# Side-chain preferences of a nanobody against an ABC transporter permease

The target is an ABC transporter permease, or possibly one domain of it: MPRTLADIKRALDSNLGKRLMLKANGGRRKTIERSGVLAETYPSVFVIELDQEENAFERVSYSYADILTETVQITFYEDTSGSIALS

The starting binder is a 116-residue nanobody: EVQLQASGGGLVQAGGSLRLSCAASRSISSLFYMGWYRQAPGKQRELVASIIRSGRTMYPDSVKGRFAISRDNAENTVYLQMNSLKPEDTAVYYCNTYLSGGEDFWGQGTQVTVSS

Modelled complex:
């Protein structure tokens, strides 16, 4: 089944507040891999609060199109057999 | 390693309230994430509340406005306040945390039963 932006948003809405692994293309130099929590979903973007190695808070946001194009890949930790492969 | 102990479950009538507690073996101020999950017989485990170190709380639509997660660093405990309970909230409730980049840790469950 082809994935749509609506399907991706629905899947993320269902996983609000869950732990995830973020894999994002950091440009020509390297891929960024970070863990965090899905903190917010909006009509066109979602927000991740990244796990902190220090006492700082770091938030990143992406569009649902970034998942569709595989610029950003999201894997939820707890859903191993029914994992949402958003890449 | 983190040990978690969930407690406070019981039998309550529909429309009632209940507060669950999750005590942690290490300081909760050092934990990035604490979550409450529930599992009813024959169903998948589902998240019902989470809180992160920044203080942000997150809830699925099924419980939003009825459940509230909070933490008490002095008592080293995370709470789940459940209001306006419905029979469909009947489940075993578990608390969960994880260490950055590491494993999940789960408490033993506490049974919540909501009668009509």
């Amino acid at each position: 089944m082809p994935r749509t932006l609506a399907d991706i948003k629905r899947a993320l809405d269902s996983n609000l507040g869950k732990r995830l692994m973020l894999k994002a293309n950091g440009g020509r130099r390297k891929t960024i891999e970070r863990s965090g929590v899905l903190a917010e979903t909006y009509p066109s973007v979602f927000v991740i609060e990244l796990d902190q190695e220090e006492n700082a808070f770091e938030r990143v946001s992406y569009s649902y199109a970034d998942i569709l194009t595989e610029t950003v890949q999201i894997t939820f930790y707890e859903d191993t057999s029914g994992s949402i492969a958003l890449s | 390693e983190v040990q978690l102990q969930a407690s406070g479950g019981g039998l309550v009538q529909a429309g009632g309230s209940l507060r669950l507690s999750c005590a942690a073996s290490r300081s909760i101020s050092s934990l990035f994430y604490m979550g409450w999950y529930r599992q009813a017989p024959g169903k998948q485990r589902e998240l019902v509340a989470s809180i992160i170190r920044s203080g942000r709380t997150m809830y699925p639509d099924s419980v939003k406005g009825r459940f509230a997660i909070s933490r008490d660093n002095a008592e080293n405990t995370v709470y789940l306040q459940m209001n306006s309970l419905k029979p469909e909230d009947t489940a075993v409730y578990y608390c969960n945390t994880y260490l950055s980049g590491g494993e999940d840790f789960w408490g033993q469950g506490t049974q919540v039963t909501v009668s009509s």

The site is mostly strand surface, where the target's Gly17, Val37 and Ala39 offer nonpolar contact among charged residues such as Arg19, Glu40, Glu49 and Asp51. Numbering is sequential along each chain and follows no antibody scheme. Nothing here is measured: all structures and effects on binding are model predictions. Each mutant derives from the best design so far, called the parent sequence.

## The CDR1 and CDR2 contacts

The first mutant is S54A+R56L+L99I. In the parent sequence, Ser54 hydrogen-bonds to target Glu49 and touches Phe57, Arg56 forms salt bridges with target Glu40 and Glu49, and Leu99 grazes target Arg19. Applied to the parent sequence, these substitutions are predicted to disfavor binding. No reliable pose emerges, but losing polar partners for the two glutamates is a plausible cost.

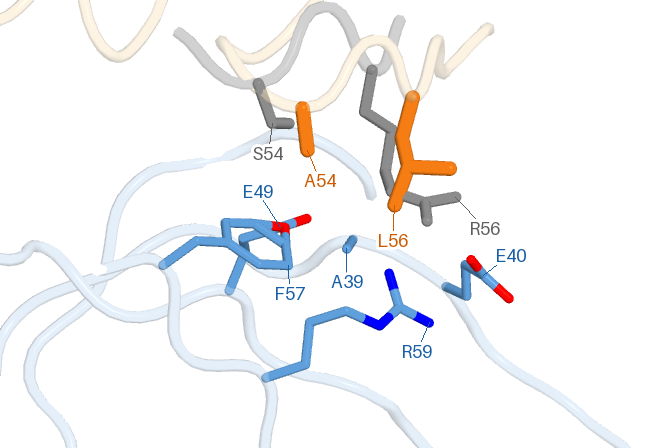
R56L+S54A near target Glu40, Glu49 and Phe57, with old side chains gray, new ones orange and target residues blue. These views use one predicted model apiece and draw its polar contacts as dashes; the description keeps to bonds found in a majority of the models.

In F32L+Y33W+G101R, binder Phe32 initially rests on target Val37 and Asp51, Tyr33 on Val37, and Gly101 lightly on Arg19 and Ser35. Predicted binding places this mutant above the parent sequence, and it is carried forward. In a shifted pose, Leu32 meets target Glu49, Leu50 and Asp51, Trp33 spans target Arg19 and Val37, and the Arg101 backbone hydrogen-bonds to target Ser35. The broad indole may cover the strands better, although no substitution is isolated.

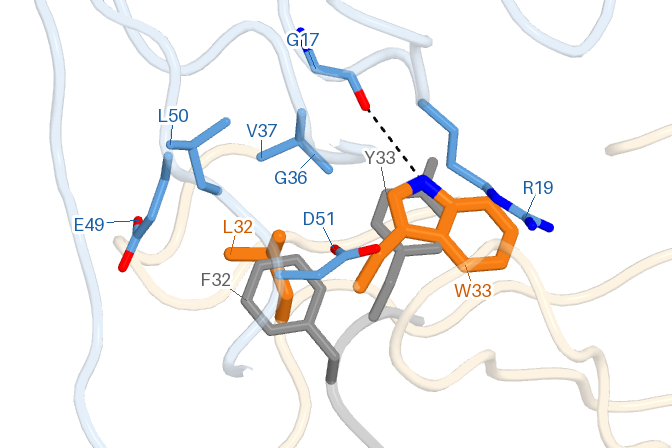
F32L+Y33W beside target Arg19, Val37, Glu49 and Asp51.

## The charged residues around target Val37

R53S+Y98R replaces binder Arg53, which pairs with target Glu49 and touches Phe57, and binder Tyr98, which lies against target Arg19 and hydrogen-bonds to Asp51 and the Gly36 backbone. With these substitutions, the binder is expected to bind far more loosely. The pose is uncertain; a positive charge replacing a ring beside target Arg19 may be repelled.

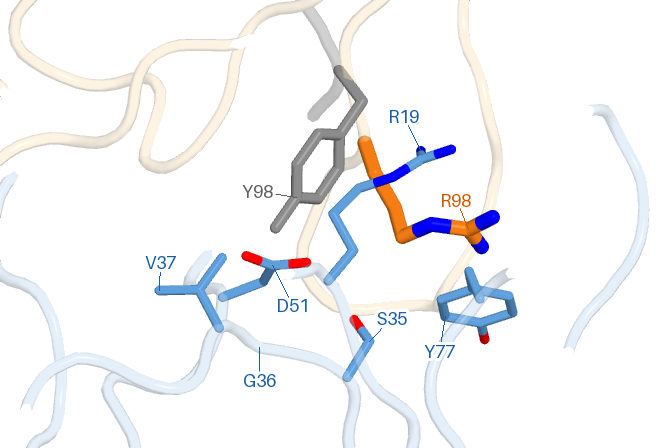
Y98R among target Arg19, Gly36 and Asp51.

R56W+G102Q alters binder Arg56, now touching target Leu16 and hydrogen-bonding to the Ala39 backbone, and binder Gly102, which has no stable contact. If the binder takes on both, its engagement will likely be severely impaired. The model cannot place the mutant with confidence, but a rigid indole may fit poorly where a flexible arginine lies.

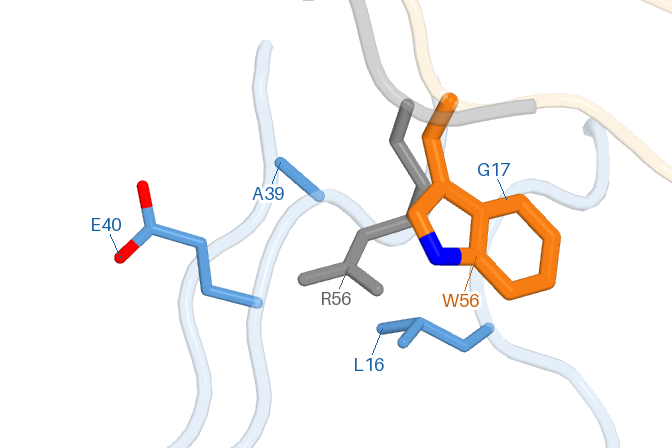
R56W near target Leu16, Ala39 and Glu40.

L32K+Y98G+D104A changes three binder contacts: Leu32 against target Glu49 to Asp51, Tyr98 against target Arg19, Gly36 and Asp51, and the Asp104 salt bridge to target Arg19. The computed binding call is a large loss. No dependable pose results, perhaps because target Arg19 loses both a ring and a countercharge.

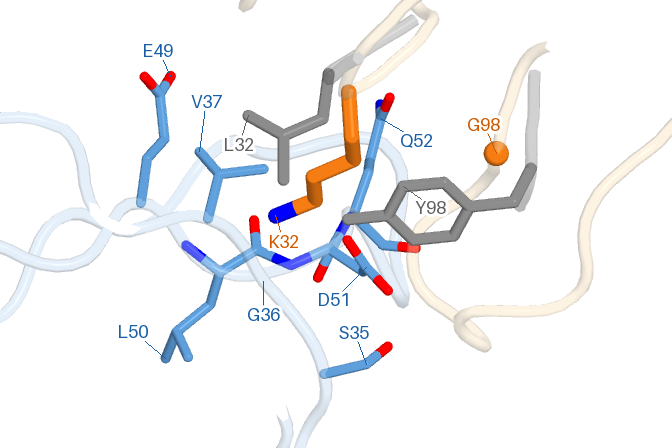
L32K+Y98G laid onto the parent pose, near target Gly36, Glu49 and Asp51.

## The strand surface from target Gly17 to Ala39

In I52L+Y98F, binder Ile52 starts against target Gly17, Val37 and Ala39, while Tyr98 holds its hydrogen bonds to target Gly36 and Asp51. The predicted effect on affinity is beneficial, and the mutant becomes the parent sequence. Leu52 retains target Gly17 and Val37, Phe98 settles against target Arg19, Ser35, Gly36 and Val37, and binder Ser100 gains hydrogen bonds to target Ser35 and Asp51. The new packing and bonds may outweigh the lost hydroxyl, though the contribution of Leu52 cannot be separated.

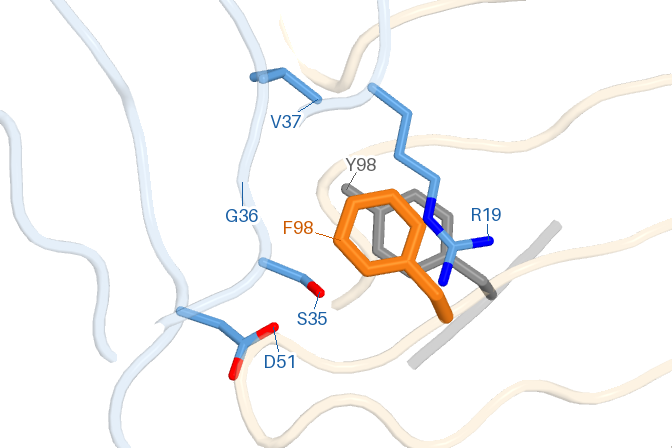
Y98F against target Arg19, Ser35, Gly36 and Val37.

M58Y+G102D replaces binder Met58, which touches target Lys18, and Gly102, which brushes target Ser35. Applied to the parent sequence, the pair favors binding in the model and is retained. The pose shifts: Tyr58 covers target Leu16, Gly17 and Ala39 and hydrogen-bonds to the Ala39 backbone, while binder Trp33 bonds to the target's Gly17 backbone. Asp102 makes no lasting contact, so the tyrosine, a flat ring over small residues, is the likelier contributor.

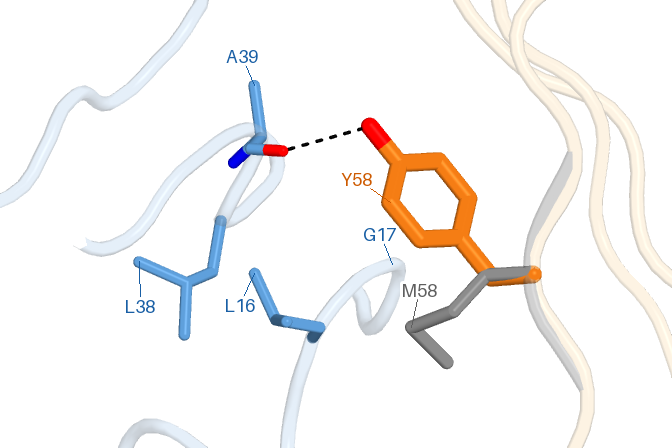
M58Y near target Leu16, Gly17 and Ala39, with the old binder laid onto the new pose.

L32A+S50A trims binder Leu32, now against target Val37, Glu49 and Phe57, and Ser50, which hydrogen-bonds to the target's Gly17 backbone. Modelled binding places the mutant far below the parent sequence. Ala32 only skims target Gln52, and Ala50 target Gly17. Alanine is probably too short at the first site and cannot supply the hydroxyl at the second.

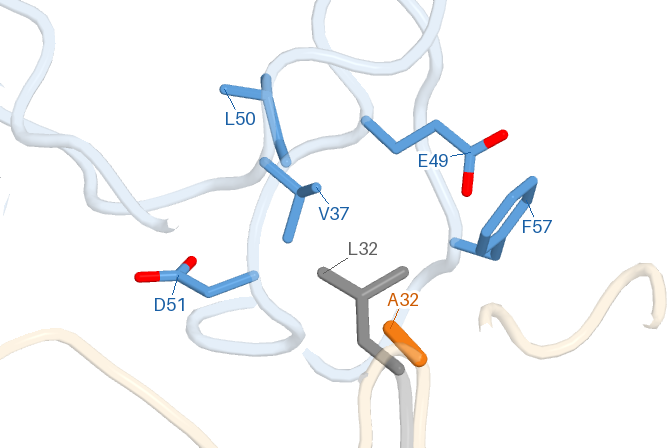
L32A opposite target Val37, Glu49 and Phe57.

## The CDR2 and CDR3 flanks

In Y58H+D104Y, binder Tyr58 starts on target Leu16, Gly17 and Ala39, while Asp104 pairs with target Arg19 and hydrogen-bonds to Tyr77. Once both are replaced, the binder is predicted to hold the target much more loosely. Without a trustworthy pose, the smaller ring at 58 and the missing charge at 104 remain only candidate causes.

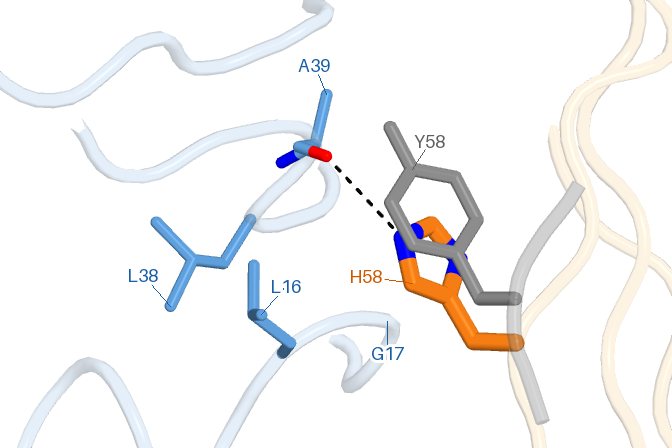
Y58H beside target Leu16, Gly17 and Ala39.

R56K+Y58H+D104T alters the same two binder contacts along with Arg56, now salt-bridged to target Glu40. Engagement will likely be greatly impaired. Lys56 scarcely reaches target Glu40, His58 loses target Ala39, and Thr104 keeps only a hydrogen bond to target Arg19. Even the conservative lysine seems unable to stand in for arginine in this combination.

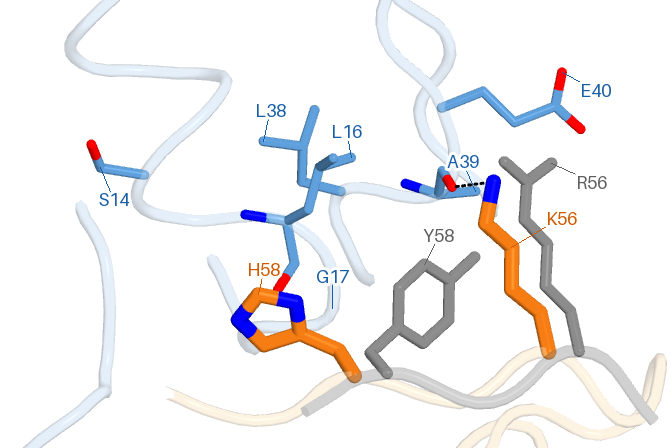
R56K+Y58H near target Leu16, Gly17, Ala39 and Glu40.

R53I+Y58Q+R101K replaces binder Arg53, on target Phe57; Tyr58, bonded to target Ala39; and Arg101, which touches target Met21 and forms salt bridges with Glu33 and Glu53. The predicted binding call is a heavy loss. Ile53 preserves its contact, but Gln58 loses target Ala39, and Lys101, though still against target Met21 and Glu33, forms neither salt bridge. Either deficit could account for the result.

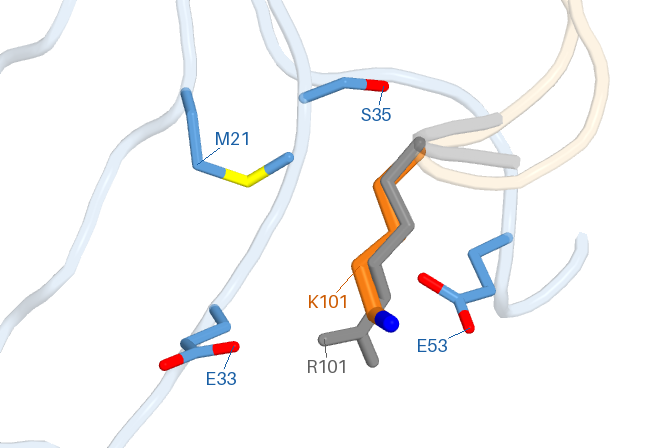
R101K among target Met21, Glu33, Ser35 and Glu53.

Y58R+F98S+S100E removes two binder rings, Tyr58 over target Gly17 and Ala39 and Phe98 over target Arg19 and Ser35 to Val37, and changes Ser100, now only brushing target Ser35 and Asp51. The expected effect on affinity is strongly detrimental. No pose is well defined; these polar replacements probably cannot reproduce the aromatic packing.

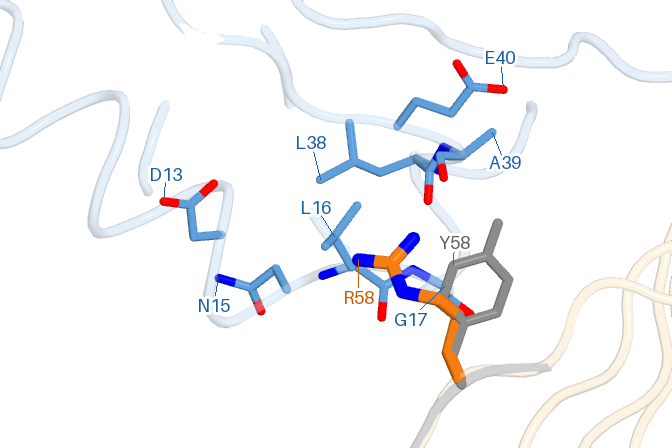
Y58R laid onto the parent pose, near target Leu16, Gly17 and Ala39.

## Packing around target Arg19, Val37 and Phe57

L32P+D104L changes binder Leu32, against target Val37, Glu49 and Phe57, and Asp104, the partner of target Arg19 and Tyr77. Applied to the parent sequence, it is predicted to disfavor binding sharply. Pro32 touches only target Asp51, and Leu104 hardly reaches target Tyr77. Lost nonpolar contact and the missing salt bridge may both contribute.

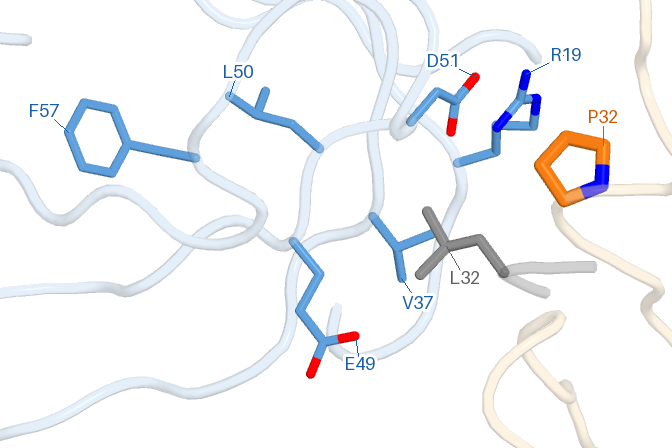
L32P near target Val37, Glu49, Asp51 and Phe57.

In Y58I+F98Y+D104W, binder Tyr58 begins bonded to target Ala39, Phe98 over target Arg19 and Ser35 to Val37, and Asp104 paired with target Arg19. Computed binding places the mutant far below the parent sequence. In a shifted pose, Ile58 keeps the packing without the hydrogen bond, Tyr98 lies on target Arg19 and Tyr77, and Trp104 meets target Tyr77, Glu78 and Ser81. The added bulk apparently fails to repay the lost salt bridge and strand contacts.

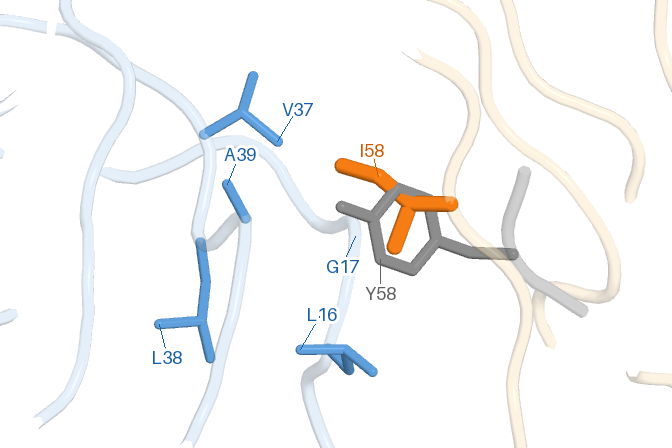
Y58I against target Leu16, Gly17 and Ala39.

L52K+F98Y alters binder Leu52, on target Val37 and Ala39, and Phe98, which also covers target Val37. With this pair, the binder is expected to bind far more loosely. Its placement is unresolved, but a charge and a hydroxyl may be costly to bury against this nonpolar patch.

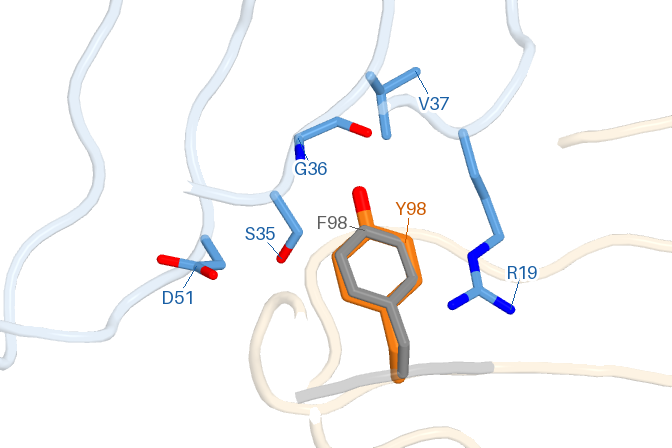
F98Y laid onto the parent pose, near target Arg19, Gly36 and Val37.

L32S+Y58T replaces binder Leu32, on target Val37, Glu49 and Phe57, and Tyr58, on target Leu16, Gly17 and Ala39. If the binder takes on both, engagement will likely be much impaired. Ser32 merely grazes target Glu49 and Gln52, and Thr58 keeps only target Gly17, suggesting that both are too small.

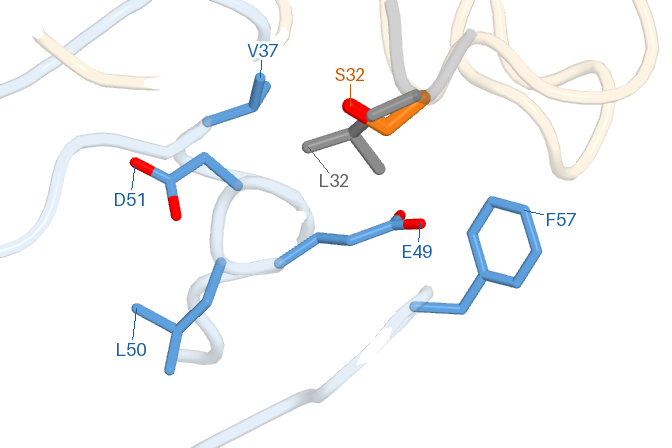
L32S opposite target Val37, Glu49 and Phe57.

## The interface as a whole

The best design carries F32L+Y33W+I52L+M58Y+Y98F+G101R+G102D. Its interface is modelled with confidence, and its predicted binding is far better than that of the starting nanobody.

Its sequence is: EVQLQASGGGLVQAGGSLRLSCAASRSISSLLWMGWYRQAPGKQRELVASILRSGRTYYPDSVKGRFAISRDNAENTVYLQMNSLKPEDTAVYYCNTFLSRDEDFWGQGTQVTVSS

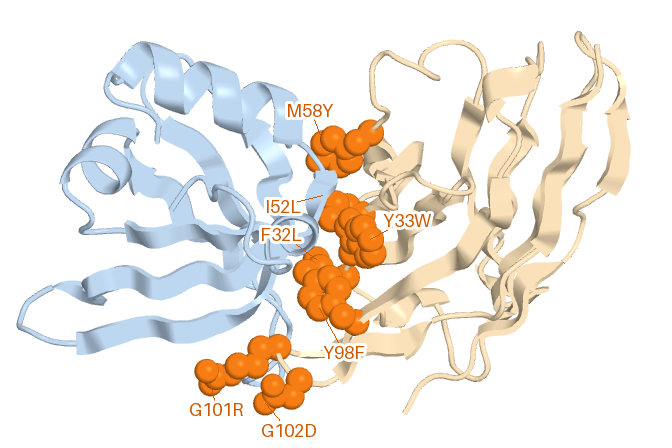
The final complex, with the target pale blue, the binder pale orange and the side chains that differ from the start as orange spheres.

Because every mutant combines substitutions, preferences at single positions are inferences. The predictions favor covering the target's Val37 with nonpolar binder side chains: leucine at 32 and 52, tryptophan at 33 and phenylalanine at 98. They also favor hydrogen bonds to the target backbone, from binder Trp33 and Ser50 to Gly17 and from binder Tyr58 to Ala39. Around this center, they prefer complementary charges, with binder Asp104 facing target Arg19, Arg56 facing target Glu40, and Arg101 facing target Glu33 and Glu53.

The predictions argue against small residues, proline or lysine at binder position 32, lysine at 52, and loss of the ring at 98. They likewise disfavor replacing Tyr58 with a side chain that packs without hydrogen-bonding, or trading the surrounding salt bridges for nonpolar bulk.